Scientist: The starting design is a 63-residue minibinder against a pilus assembly protein from Pseudomonadota.

The target is: MKYAICATLLLSLSGCLTMSGEYTVTAHDASGAQITKLGTFTAEGHNIYPIRNAFCLNAPGATVIIRDARTGEELRSESPYHCR

The binder is: QIKFKSKSAQQAYIILIQLLESNDDDDFEFEIEEVEDDSGTYYLITVIRDGKKDKFTFKFYPN

How does it sit?

Colleague: Its third strand pairs with a target strand, Lys59 and Tyr61 making backbone hydrogen bonds to target Thr42 and Thr40. Binder Phe56, Phe58 and Phe60 pack alongside. From its first helix, Ile15, Leu16 and Leu19 cover target Leu38, Phe41, Pro50 and Ala54. All the structures and effects on binding we discuss come from computation rather than experiment.

Scientist: The first trial on the binder is p.Ile15Val + p.Lys59Tyr. Ile15 touches target Leu38 and Ala54, and Lys59 forms a salt bridge with target Glu22. What happens?

Colleague: It is a predicted loss, with no reliable pose. Valine is shorter and tyrosine uncharged, so either substitution could be responsible.

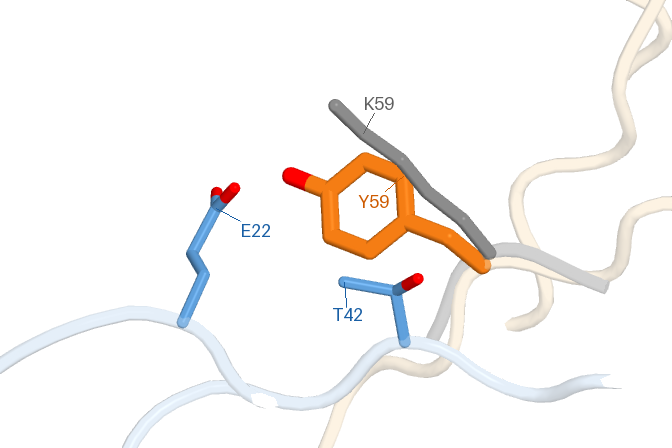
Binder p.Lys59Tyr near target Glu22 and Thr42, with the old side chain gray, the new one orange and target residues blue. Here and below, any dashes link polar atoms that lie close in one sampled model; some don't hold up in repeat predictions, and the text doesn't count them.

Scientist: What about p.Phe56Leu + p.Phe60Trp? Phe56 rests on target Asn47, and Phe60 on target Gly39 and Phe41.

Colleague: The pair is computed to be about neutral, so the starting design stays. The placement is too uncertain to explain why.

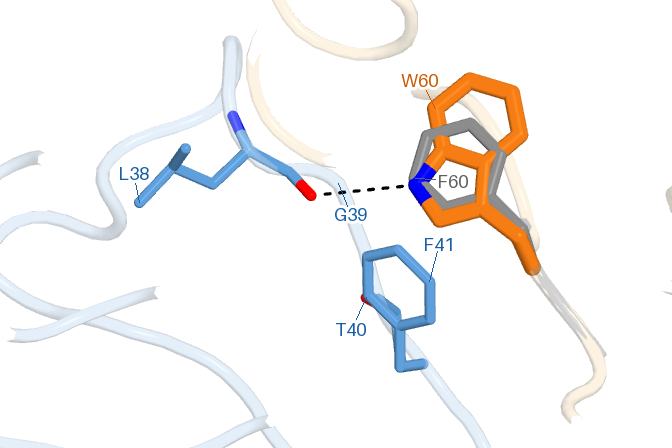
Binder p.Phe60Trp beside target Leu38 through Phe41.

Scientist: And p.Leu19Glu + p.Lys59Arg? Leu19 meets target Pro50 and Ala54, while Lys59 pairs with target Glu22.

Colleague: This is computed to be favorable and becomes the best design so far. Glu19 lies against target Pro50 and Asn53. Arg59 keeps the salt bridge and backbone bond, and adds packing against target Thr42. Glutamate may suit the polar edge of the patch, but the two effects cannot be separated.

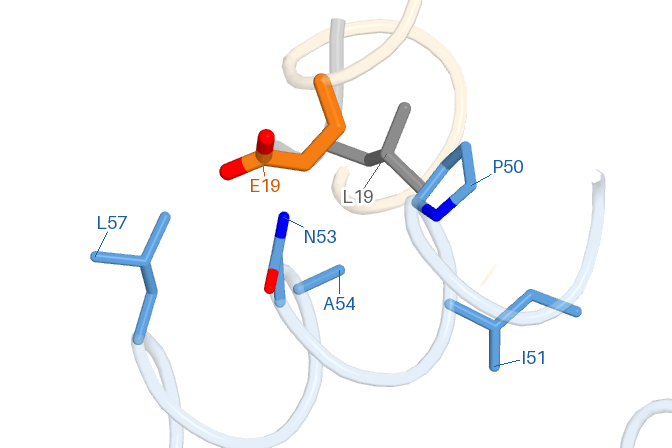
Binder p.Leu19Glu near target Pro50, Asn53 and Ala54.

Scientist: Next is p.Ala12Leu + p.Glu19His + p.Ile45Tyr + p.Phe58Tyr. Ala12 touches target Phe41, which Ile45 grazes. Glu19 meets target Pro50 and Asn53, and Phe58 covers target Phe41, Ala43, Asn47 and Ile51.

Colleague: The predicted loss is large, and no dependable pose emerges. Enlarging several side chains around target Phe41 may overcrowd it.

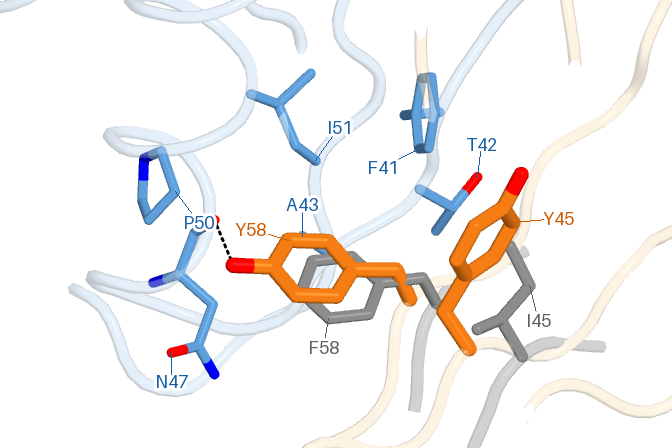
Binder p.Phe58Tyr + p.Ile45Tyr near target Phe41, Ala43, Asn47 and Ile51.

Scientist: How does p.Arg59Ile + p.Asn63Leu fare? Arg59 engages target Glu22 and Thr42, and Asn63, in a loop, brushes target Thr36 and Gly39.

Colleague: It is computed to be unfavorable. Ile59 keeps the backbone bond but loses the salt bridge, while Leu63 packs against target Gln34, Thr36 and Gly39. The added packing apparently does not make up for what arginine supplies.

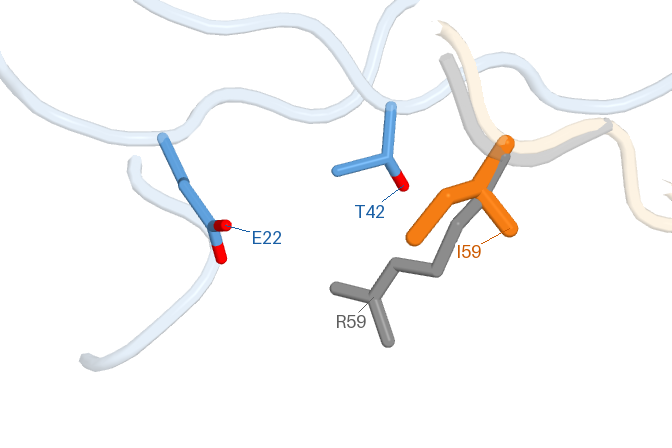
Binder p.Arg59Ile with target Glu22 and Thr42.

Scientist: Take p.Leu16Tyr + p.Glu19Phe. Both old helix residues touch target Pro50, and Glu19 also meets target Asn53.

Colleague: That gives a large predicted loss, without a trustworthy pose. Aromatic rings on neighboring helical turns may be too bulky here.

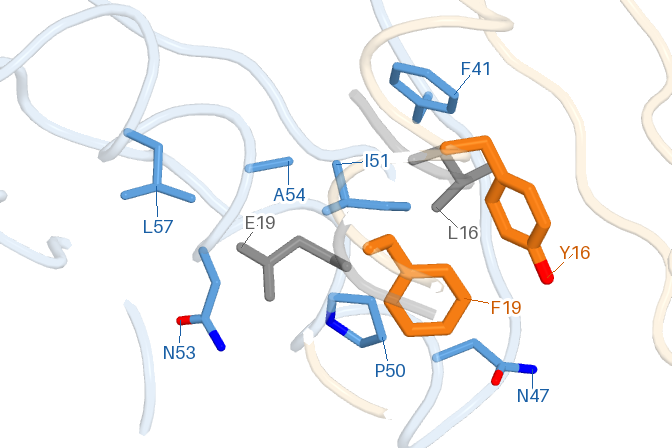
Binder p.Glu19Phe + p.Leu16Tyr, laid onto the earlier design's pose, near target Phe41, Pro50 and Asn53.

Scientist: What of p.Leu16Ile + p.Tyr61Ile? Leu16 contacts target Pro50, and the Tyr61 backbone bonds to target Thr40.

Colleague: A predicted loss follows. Ile16 touches target Phe41 instead, and Ile61 keeps the backbone bond. The helix trades contacts with target Pro50, Ala54 and Asn58 for others around Lys37 and Leu38, which does not clearly explain the result.

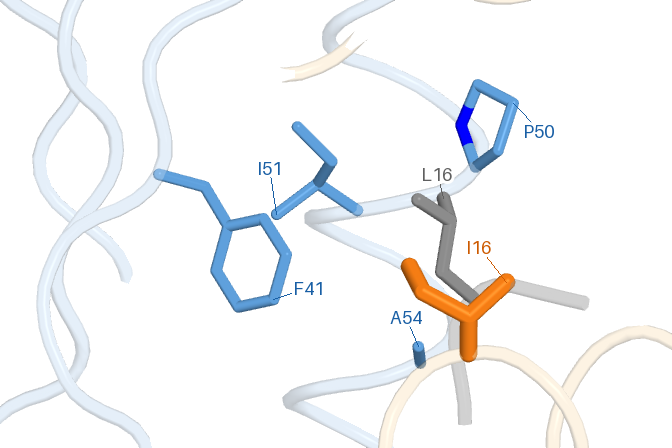
Binder p.Leu16Ile among target Phe41, Pro50, Ile51 and Ala54.

Scientist: Then p.Ile45Glu + p.Phe56Thr? Ile45, on the second strand, just reaches target Phe41, and Phe56 rests on target Asn47.

Colleague: This is computed to be strongly unfavorable, and the pose is unresolved. Polar replacements might weaken the binder's own hydrophobic packing.

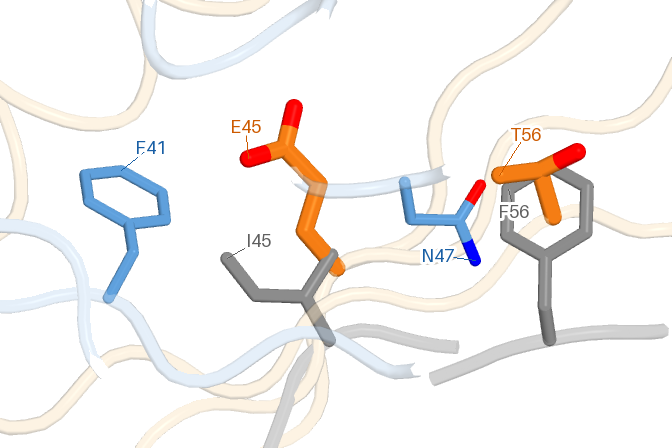
Binder p.Phe56Thr + p.Ile45Glu near target Phe41 and Asn47.

Scientist: And p.Phe56Leu alone, at that same contact with target Asn47?

Colleague: It is a predicted gain and is carried forward. Leu56 only grazes target Asn47. Binder Gln11 gains a hydrogen bond to the target Lys37 backbone, and Ile15 exchanges packing on target Ala54 and Asn58 for Leu38 and Phe41. A smaller hydrophobic residue may let the binder settle differently, though a similar shift accompanies the loss with p.Leu16Ile + p.Tyr61Ile.

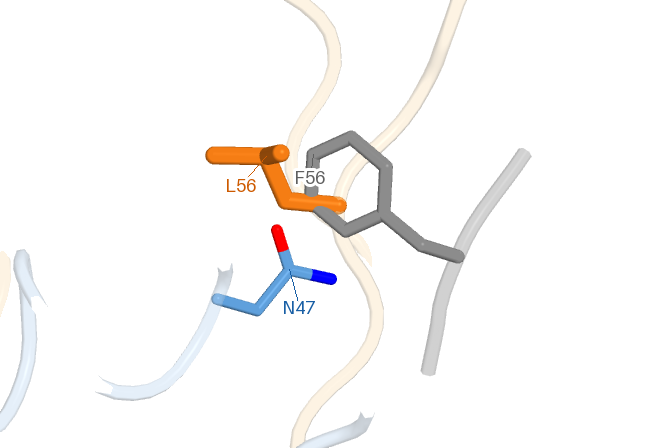
Binder p.Phe56Leu beside target Asn47.

Scientist: Next comes p.Thr57Leu + p.Tyr61Arg. Thr57 skims target Ala43 and Asn47, and Tyr61 pairs with target Thr40.

Colleague: The pair is computed to be favorable, and both are kept. Binder Leu57 makes only light contact, and Arg61 retains the backbone bond, so the contacts leave the gain unexplained.

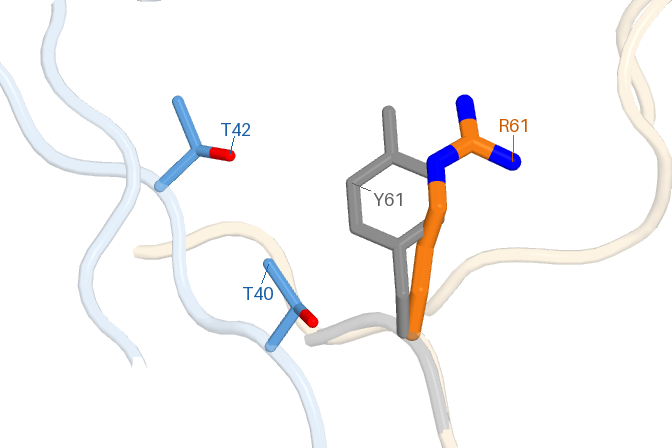
Binder p.Tyr61Arg with target Thr40 and Thr42.

Scientist: What about p.Ile15Phe + p.Gln18Met? Ile15 now sits against target Leu38, Phe41 and Phe55, its backbone bonding to target Asn58. Gln18 brushes target Leu57.

Colleague: The result is a large predicted loss. Phe15 lies on target Ala54 and Asn58 instead, Met18 has no stable contact, and Gln11 loses its bond to target Lys37. The ring may not fit where isoleucine does, although this trial does not isolate it.

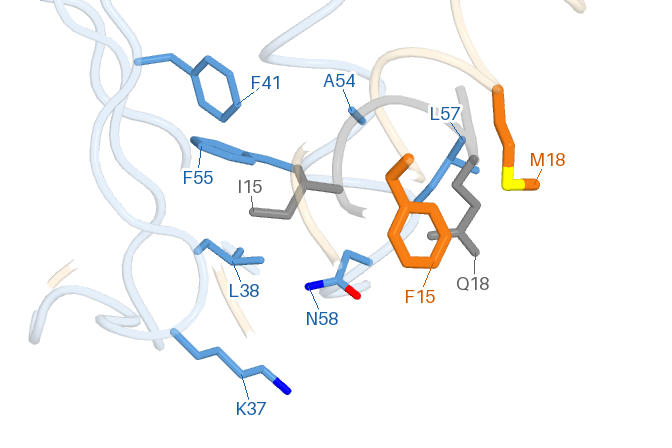
Binder p.Ile15Phe + p.Gln18Met near target Leu38, Phe41, Ala54, Leu57 and Asn58.

Scientist: Consider p.Ile14Asp + p.Gln18Ala + p.Leu20Phe + p.Phe60Trp. Ile14 and Leu20 lack lasting target contacts, Gln18 grazes target Leu57, and Phe60 covers target Gly39 and Phe41.

Colleague: Together they give a predicted gain and join the best design so far. Trp60 keeps those contacts, reaches target Leu38 and hydrogen-bonds to its backbone. Ala18 packs against target Leu57, Phe20 meets target Pro50, and Asp14 skims target Asn58. Tryptophan's ring NH, which phenylalanine lacks, plausibly helps, but the credit belongs to the group.

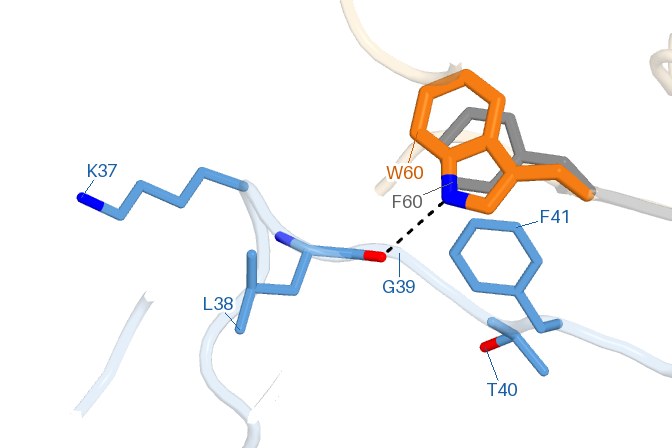
Binder p.Phe60Trp beside target Lys37 through Phe41.

Scientist: And p.Phe28Ala + p.Asp50Pro? Both sit in binder loops without persistent target contact.

Colleague: They are computed to be favorable and are carried forward. Neither new residue engages the target, and binder Phe20 loses its contact with target Pro50. The interface offers no explanation, though an effect on the binder's own fold is possible.

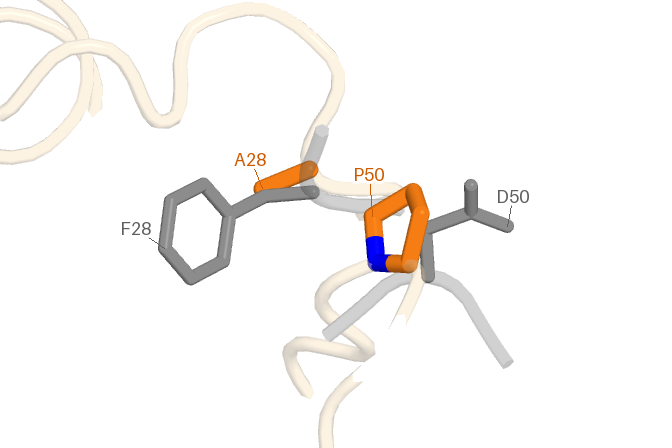
Binder p.Phe28Ala + p.Asp50Pro, with no target residue close enough to draw.

Scientist: How about p.Ile15Tyr + p.Glu19Thr + p.Leu56Ser + p.Arg61Ser? Ile15 contacts target Leu38, Phe41 and Phe55, and Glu19 now hydrogen-bonds to target Asn53. Leu56 grazes target Asn47, and Arg61 pairs with target Thr40.

Colleague: The set is computed to be strongly unfavorable. Thr19 bonds to the target backbone at Pro50 and Ala54, Ser56 bonds to target Asn47, and Ser61 keeps the strand pairing. However, Tyr15 lacks the packing on target Phe41 and Phe55, and binder Ala18 and Phe58 also lose contacts. New hydrogen bonds seem a poor trade for that hydrophobic packing.

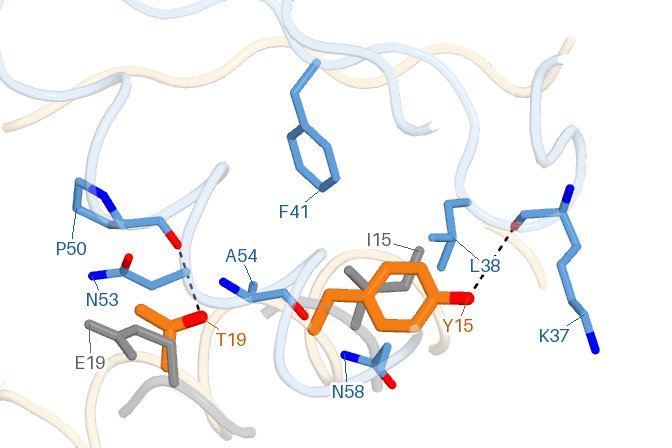
Binder p.Ile15Tyr + p.Glu19Thr near target Leu38, Phe41, Pro50, Asn53 and Asn58.

Scientist: What does p.Ala18Val + p.Leu57Glu do? Ala18 touches target Leu57, while the binder's own Leu57 skims target Ala43 and Asn47.

Colleague: The prediction is essentially unchanged, so neither is kept. Both new residues make the same contacts as before, suggesting some tolerance at these positions.

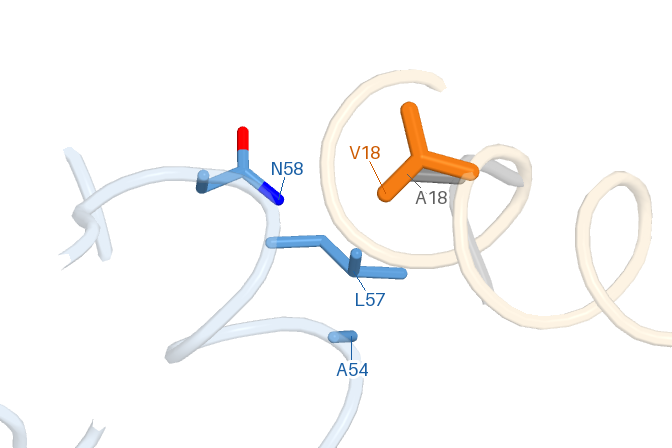
Binder p.Ala18Val near target Ala54, Leu57 and Asn58.

Scientist: And p.Ile15Met + p.Arg59Asn + p.Trp60His + p.Asn63Ser? Ile15 and Trp60 both contact target Leu38 and Phe41, Arg59 pairs with target Glu22, and Asn63 now hydrogen-bonds to target Thr40.

Colleague: It brings a large predicted loss, with no credible placement. Removing the positive charge while altering central packing residues probably disturbs too much.

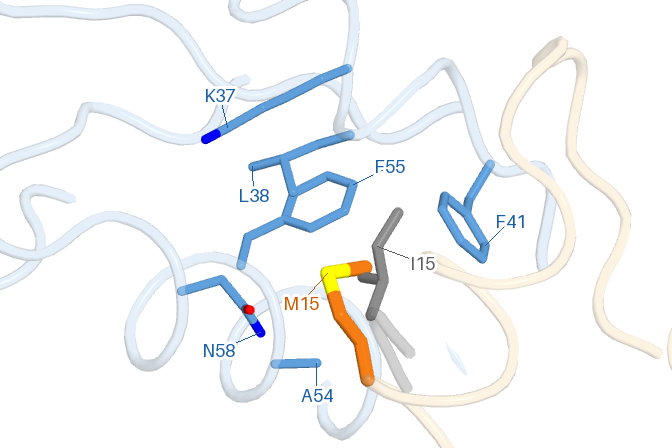
Binder p.Ile15Met among target Leu38, Phe41, Phe55 and Asn58.

Scientist: Which design is best overall?

Colleague: It carries p.Ile14Asp + p.Gln18Ala + p.Leu19Glu + p.Leu20Phe + p.Phe28Ala + p.Asp50Pro + p.Phe56Leu + p.Thr57Leu + p.Lys59Arg + p.Phe60Trp + p.Tyr61Arg. Its predicted gain over the start is large, and its interface is modelled with confidence.

Its sequence is: QIKFKSKSAQQAYDILIAEFESNDDDDAEFEIEEVEDDSGTYYLITVIRPGKKDKLLFRWRPN

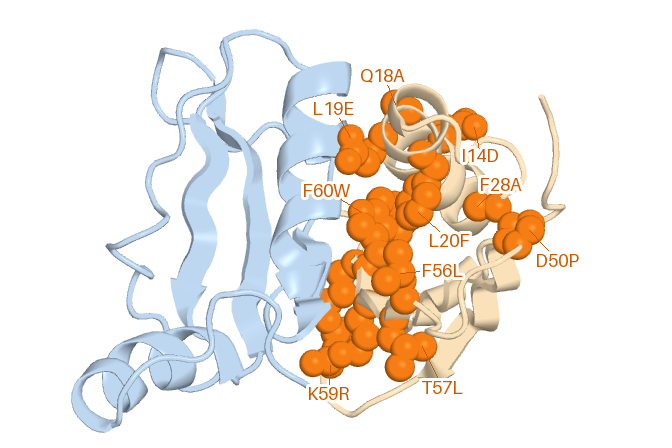
The whole final complex, with the target pale blue, the binder pale orange and side chains that differ from the start as orange spheres.

Scientist: So what does this target want from a binder?

Colleague: The predictions favor a strand paired with target Thr40 and Thr42 through the backbones of binder residues 61 and 59. They favor a positive side chain at 59, facing target Glu22, flanked by aromatics: Phe58 over target Phe41 and Ile51, and Trp60 reaching the target Leu38 backbone. At binder 56, leucine is preferred to phenylalanine, the only substitution assessed alone.

On the helix, they favor Ile15 against target Leu38, Phe41 and Phe55, Leu16 against target Phe41, a small nonpolar residue at 18 beside target Leu57, and Glu19 bonding to target Asn53. They argue against replacing binder Ile15, removing the charge at 59, putting rings at 19, or making 45 and 56 polar. Each of those warnings is inferred from combined substitutions.